# Designing a minibinder for a Uma2 family endonuclease

The target is a Uma2 family endonuclease from Chitinophagaceae.

Target sequence: MQSLELHKIYTPEEYFRIEEAGALRHEFINGNLIEMSGASRKHHKICKNLLRILESLLTEKGYEVFIENMKVKIEDENQYYYPDIFITKESETEENEYVQFQPELIAEVLSESTRAKDLVDKFIQYRKIKTLDYYLVVEPEKYLVLCNFKKDKEEWDMISYTEPEEIIALPKLNISISMKDIYKK

Starting binder: MTKEELKEKFAKSYNKELQEAIDKVEELRKQGLITDNAYQAMLKIVGERFPKYFDKKVDEYFKLLEELKKQ

Modelled complex:
Amino acid sequence: MQSLELHKIYTPEEYFRIEEAGALRHEFINGNLIEMSGASRKHHKICKNLLRILESLLTEKGYEVFIENMKVKIEDENQYYYPDIFITKESETEENEYVQFQPELIAEVLSESTRAKDLVDKFIQYRKIKTLDYYLVVEPEKYLVLCNFKKDKEEWDMISYTEPEEIIALPKLNISISMKDIYKK
Amino acid sequence: MTKEELKEKFAKSYNKELQEAIDKVEELRKQGLITDNAYQAMLKIVGERFPKYFDKKVDEYFKLLEELKKQ
């Protein structure tokens, strides 16, 4: 049961000091620190597959691929997240060693601890990133990838991929990703 | 406390979380921020994740209570 009684609200500076000093990573959401849990082997394997896929497809197109331990800030919202994987154009990559602001794709690999509320809350916040074109949610326990994509200026749509033979089309990045490649053991 | 009594206690809190998630998906739809297709898909995912998370947390907390009894 989560404690809802008393929370200390942290400033961004306090958050960064805690992150520098601690062994554990936290997401920073409206002044709250949310401790991140460890990853399963399946979660880890899918993240490695996604890194390999995205680097092979996008590095020569001028993108940088980031994995765990790199933060994304939602500007004007005082929120910091650690997406499992995200990409940013090299020309838009920030010099900050720890934070990026302009992802074009974010991918999250689900864990056993992911709550229904967490999925919705992350979508609400990530869609506020003006550069973001794609938000992928990947289920490690079965073939399931949810591709959230911006249909219009503010309106988002979703395509579910459930079969190993399916190809995830990402036309704004001019790439496609095989479901089999994501789930390759 | 029995496992069933623990389930009852957790159900109230988790039903609130489920309803909050549903309300947020409804608000996204109302504001024109998601398509009807995305709305239906989001409701489906919210419904699928709730039972798994709930059962896991009940089991974890029950195990903690049992360990504390041994001390």

All structures and binding outcomes here are computed predictions, not laboratory measurements.

## Helix 2, around positions 41 to 50

Does R49Q in the starting binder sacrifice predicted binding strength?

Prediction: No, strength is about preserved. On binder helix 2, Arg49 forms a salt bridge with target Glu139, hydrogen-bonds to the Ser111 backbone and lies against Leu110, Ala116 and Leu119. Gln49 keeps only the Leu119 contact, and the binder shifts position. Arginine's network therefore seems dispensable. The starting binder remains the current lead.

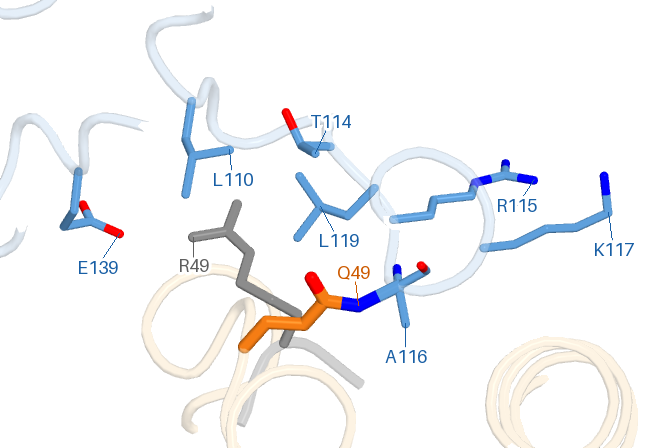
R49Q near target Leu110, Ala116, Leu119 and Glu139, with the old side chain gray, the new one orange and target residues blue. Here and below, any dashes link polar atoms that lie close in one sampled model; the text follows the consensus of the predictions, so the two can differ.

Should I prioritize R49K when choosing which binders to make?

Prediction: No particular reason; expected binding is about unchanged. Lysine retains the positive charge, the bridge to target Glu139, the Ser111 backbone bond and the Leu110 contact. The binder moves, exchanging target Ala116 and Leu119 for Thr114. The current lead keeps Arg49.

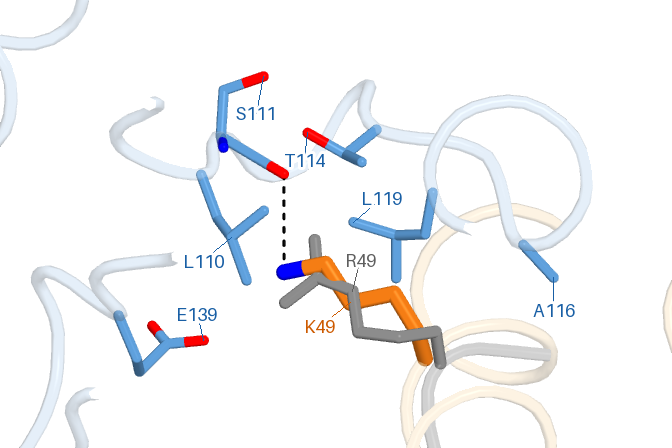
R49K beside target Leu110, Ser111, Thr114 and Glu139.

Does A41L impair modelled binding to the target?

Prediction: No, it improves modelled binding, and this design becomes the current lead. Binder Ala41 and Leu41 both rest against Met158 on a target strand. With no new partner involved, the larger nonpolar side chain probably covers the methionine more fully.

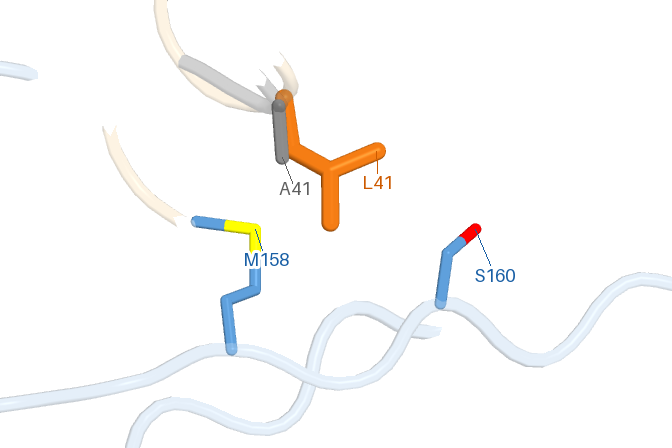
A41L beside target Met158 and Ser160.

Is the I45L design predicted to be a poorer binder than the current lead?

Prediction: No, a roughly equivalent one. Binder Ile45 touches target Leu146, and leucine reaches Leu119 as well. These equally sized hydrophobic side chains differ in branching, which seems to matter little here. Ile45 stays.

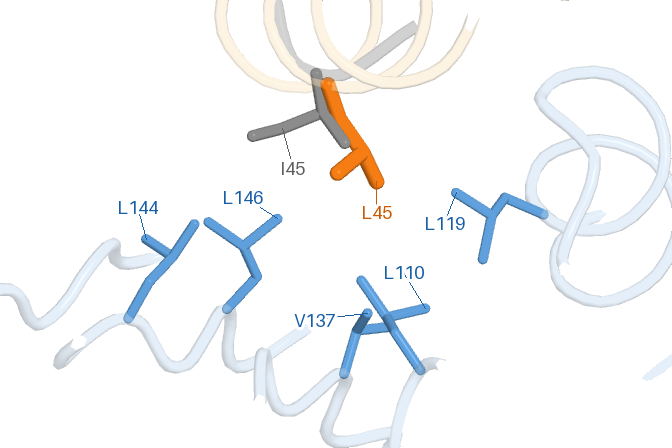
I45L among target Leu110, Leu119, Leu144 and Leu146.

If you try L41F, what outcome for binding would you anticipate?

Prediction: A decline, so Leu41 stays. Phenylalanine keeps the contact with target Met158 and adds Ser160, while binder Arg49 loses touch with target Leu110. The rigid ring may fit this strand surface less comfortably than leucine does, despite reaching farther.

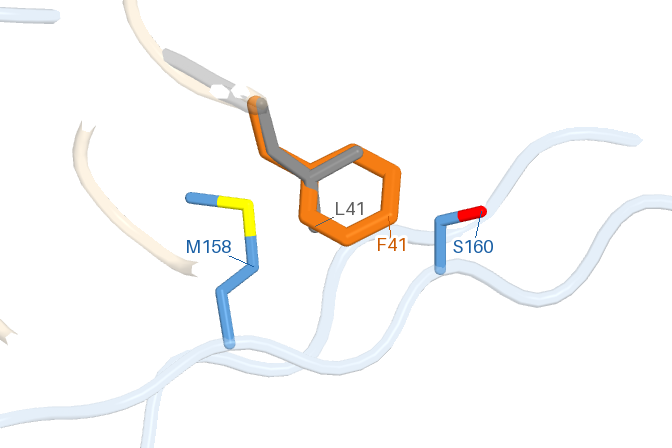
L41F next to target Met158 and Ser160.

Is any binding benefit expected from R49Q+F50Q?

Prediction: Yes, a predicted benefit, and both changes enter the current lead. Binder Gln49 gives up arginine's bridge to target Glu139 and its Leu110 contact, but keeps hydrogen bonds to the Ser111 and Thr114 backbones and nestles against Thr114. Binder Phe50 has no stable partner, whereas Gln50 touches target Ala116 and hydrogen-bonds to its backbone. On helix 1, binder Ala21 and Lys24 gain packing against target Lys117 and Asp121, respectively.

Glutamine's amide plausibly suits this stretch of accessible backbone. R49Q alone is neutral in the starting binder, but F50Q is never tested alone, so the credit belongs to the pair.

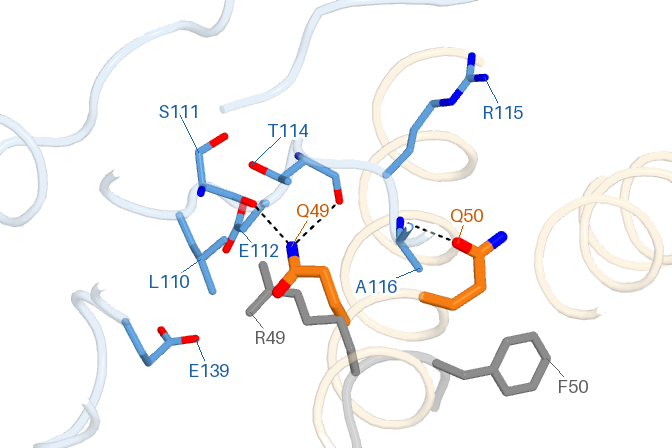
R49Q+F50Q near target Ser111, Thr114, Ala116 and Glu139.

Does I45L sacrifice predicted strength now that both glutamines are present?

Prediction: No, strength is again about preserved. Binder Ile45 now meets both target Leu119 and Leu146, and leucine does the same. Either shape appears to satisfy this hydrophobic patch, and the current lead retains isoleucine.

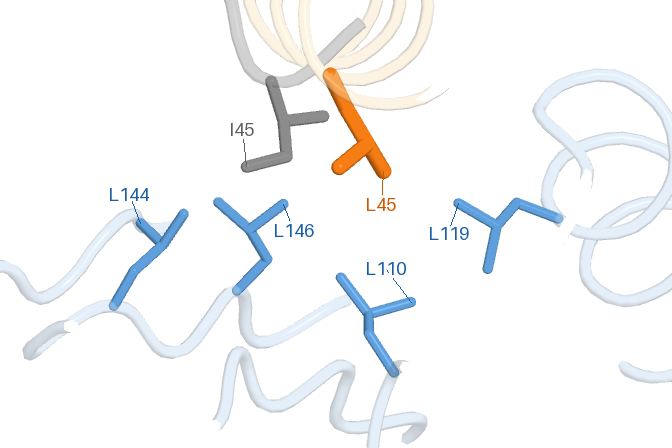
I45L with target Leu119, Leu144 and Leu146.

Should I prioritize a design carrying L41K+Q50M?

Prediction: No, deprioritize it; computed binding falls. Binder Lys41 touches target Met158 and Ser160, as Leu41 now does, but brings a charge beside the methionine. Binder Met50 still meets target Ala116 but loses the backbone hydrogen bond. Helix 1 also loses packing against target Ala116 and Lys117. Either change could be responsible, and neither is kept.

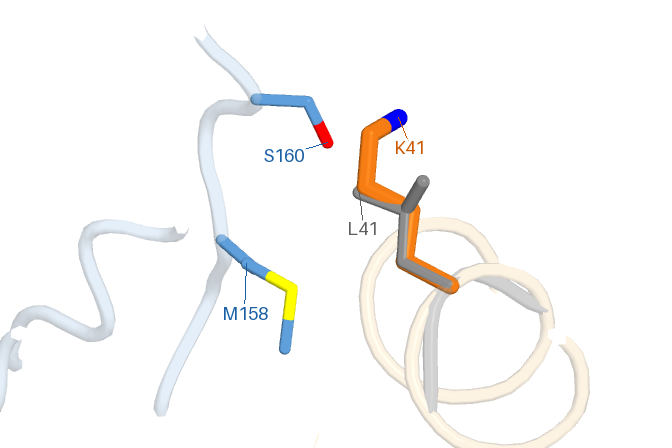
L41K beside target Met158 and Ser160.

## Around the target's Glu112 to Arg115 loop

Does Y53F+L64E impair predicted binding?

Prediction: No; it is left essentially intact. On binder helix 2, Phe53 lies along target Ser113, Thr114 and Arg115 just as Tyr53 does, suggesting that the hydroxyl contributes little. Farther down that helix, neither Leu64 nor Glu64 engages the target consistently. The current lead is unchanged.

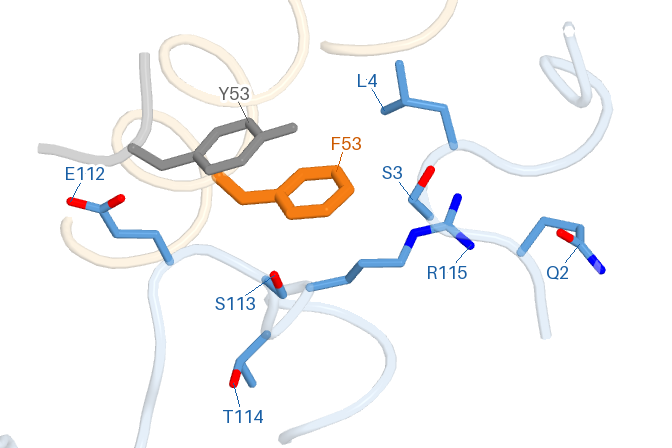
Y53F along target Ser113, Thr114 and Arg115.

Is the E17T+E48Y design expected to bind more poorly than the current lead?

Prediction: Yes, it is modelled as a poorer binder and is set aside. On binder helix 1, Thr17 keeps glutamate's contact with target Lys117 but loses its salt bridge to Arg115. On helix 2, Glu48 pairs with target Lys142, whereas Tyr48 finds no lasting partner. The binder shifts, and other contacts disappear, including the bond from its Gln49 to target Ser111. Removing acids that face positive target residues is a plausible cause, though the two effects cannot be separated.

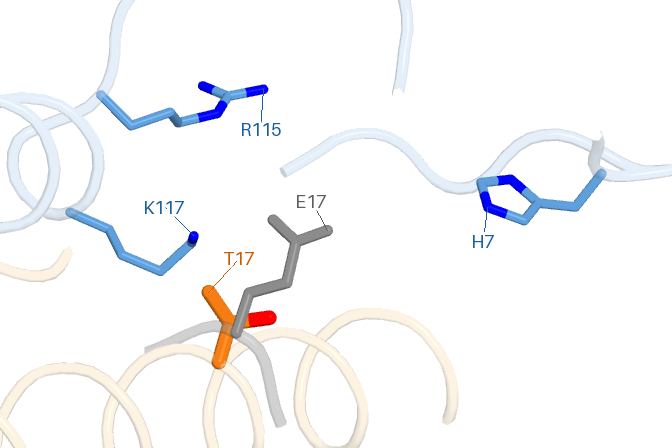
E17T near target His7, Arg115 and Lys117.

What would you anticipate for binding if you try Y53L?

Prediction: A decline, so Tyr53 stays. Leucine still touches target Ser113 and Arg115 but misses Thr114, and binder Glu17 and Ala21 lose their packing against target Lys117. In this setting, a flat aromatic ring may cover the loop better than a smaller, branched side chain.

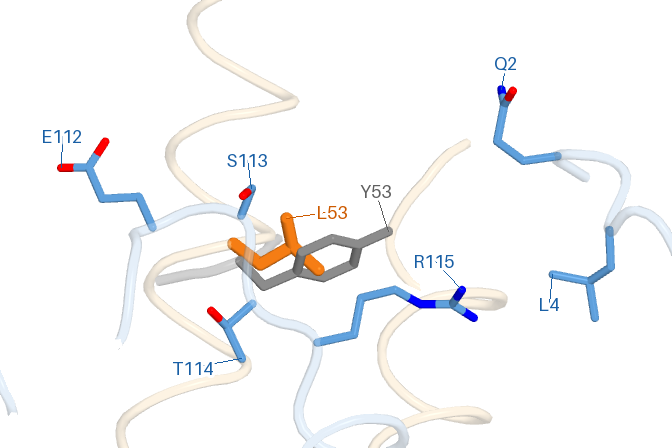
Y53L along target Glu112, Ser113, Thr114 and Arg115.

Is there any predicted binding benefit from E60R?

Prediction: No benefit, no harm. Glu60 on binder helix 2 has no regular target partner, while Arg60 leans on target Tyr15 and forms a salt bridge with Glu19. Binder Phe10 and Tyr61 also pick up target Pro12 and Thr11, respectively. However, binder Glu17 loses target Arg115 and Lys117 and sits near the like-charged Glu20. Gains and losses may cancel, and the change is not adopted.

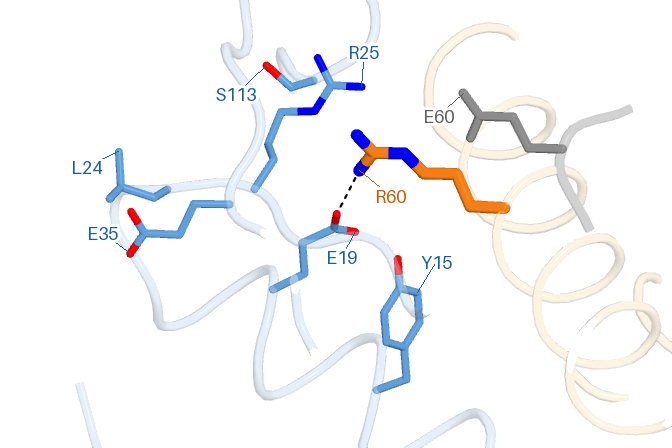
E60R near target Tyr15 and Glu19.

Does Y53L+K57N sacrifice modelled binding strength?

Prediction: No, strength is roughly preserved, and the current lead stands. Binder Leu53 again misses target Thr114. Nearby on helix 2, Asn57 just grazes target Tyr15 and Phe16, where Lys57 has no persistent contact. Other interactions are lost, including the bridge from binder Lys56 to target Glu112. Since Y53L alone fares worse, K57N appears to compensate, but the contacts do not explain how.

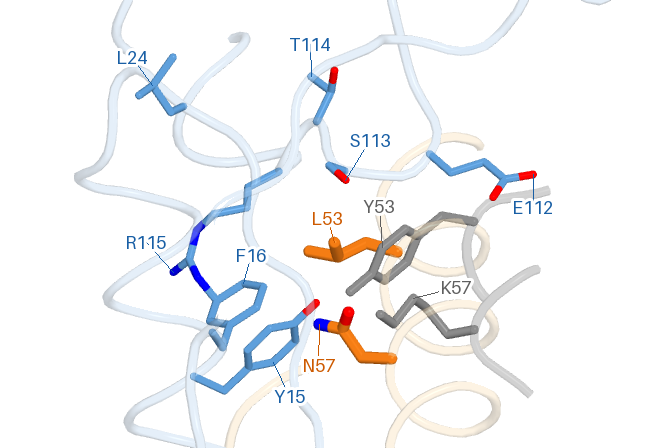
Y53L+K57N with target Tyr15, Phe16, Ser113, Thr114 and Arg115.

Should I prioritize K56Y when choosing what to make?

Prediction: Yes, prioritize it; predicted binding rises, and the change joins the current lead. Lys56 on binder helix 2 touches target Glu112 and forms a salt bridge with it. Tyr56 gives up the charge pairing but lies against both Glu112 and Ser113. Its broad ring may gain more by covering the loop than lysine gains from a salt bridge, which water can weaken.

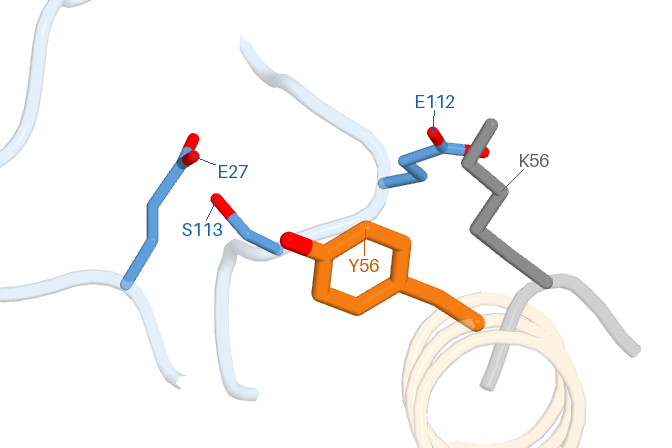
K56Y beside target Glu27, Glu112 and Ser113.

## The interface rim and the patch around target Phe123

Does L64Q impair computed binding to the target?

Prediction: No; it stays about the same. Near the end of binder helix 2, neither leucine nor glutamine holds a contact with the target, which probably explains why a polar side chain is tolerated. The current lead keeps Leu64.

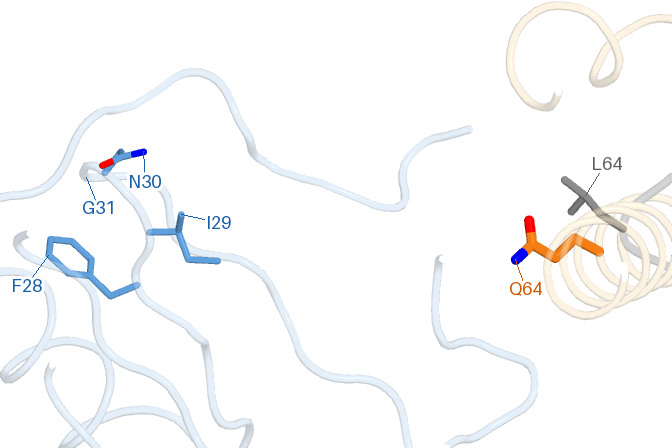
L64Q with target Phe28, Ile29, Asn30 and Gly31.

Is the L33E+M42W design predicted to be a poorer binder than the current lead?

Prediction: Yes, a far poorer one, and neither change is kept. In the loop between the binder's helices, Glu33 preserves the backbone hydrogen bond to target Trp156 but loses leucine's packing against Arg127, forming no salt bridge in return. On helix 2, Trp42 retains methionine's contacts with target Phe123 and Met158, adds Val120 and hydrogen-bonds to the Leu119 backbone.

The binder settles differently, gaining some hydrophobic contacts but losing others, along with the bridge from its Glu17 to target Arg115. Tryptophan's bulk may displace the helices, or the loop may need its leucine; this design cannot distinguish the two.

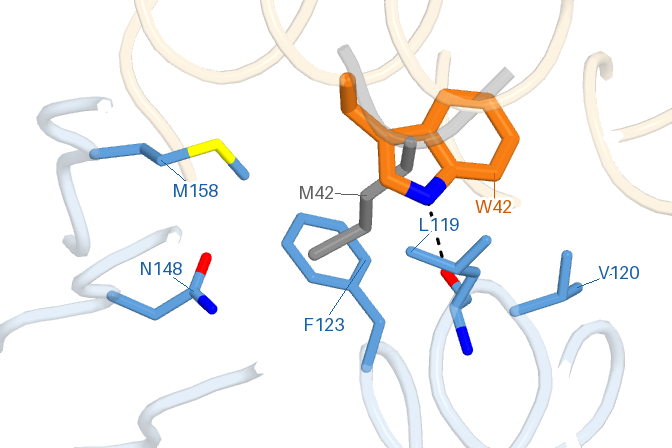
M42W among target Leu119, Val120, Phe123 and Met158.

## The interface as a whole

The best design carries A41L+R49Q+F50Q+K56Y. It is predicted to bind far better than the starting binder, and its interface is modelled with confidence.

Final binder: MTKEELKEKFAKSYNKELQEAIDKVEELRKQGLITDNAYQLMLKIVGEQQPKYFDYKVDEYFKLLEELKKQ

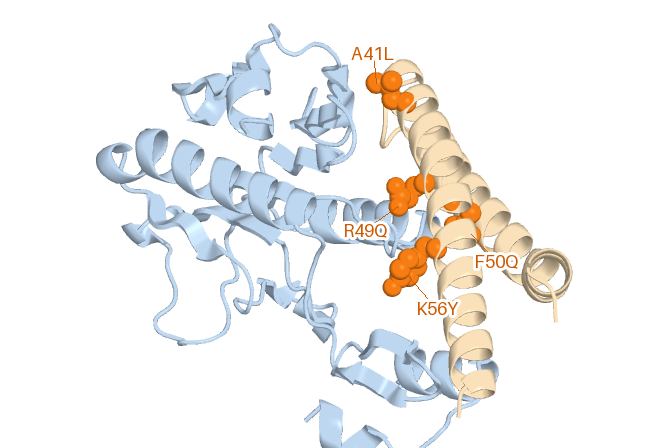
The whole final complex, with the target pale blue, the binder pale orange and side chains that differ from the start as orange spheres.

The predictions favor medium-sized nonpolar side chains over the target's hydrophobic surface: binder Leu41 on target Met158, and isoleucine or leucine at binder position 45 on target Leu146. Binder Val25, Leu28, Ile34 and Met42 cover target Val120, Phe123 and Ile124, while binder Leu33, Thr35 and Asn37 hydrogen-bond along the target strand from Trp156 to Met158, although none of these is tested individually.

Along target Ser111 to Ala116, the predictions favor glutamines together at binder positions 49 and 50 to bond with the backbone, tyrosine at 56, and an aromatic ring at 53, where leucine holds up only alongside K57N. Around these, binder Glu17, Lys24, Glu48 and Lys52 complement the charges of target Arg115, Asp121, Lys142 and Glu139, respectively. Binder position 64 tolerates polar replacements.

The changes to avoid, by prediction, are L41F, Y53L alone, and the pairs L41K+Q50M, E17T+E48Y and especially L33E+M42W. Extra contacts at one position are not enough: the favored designs add local fit while preserving the contacts of both helices.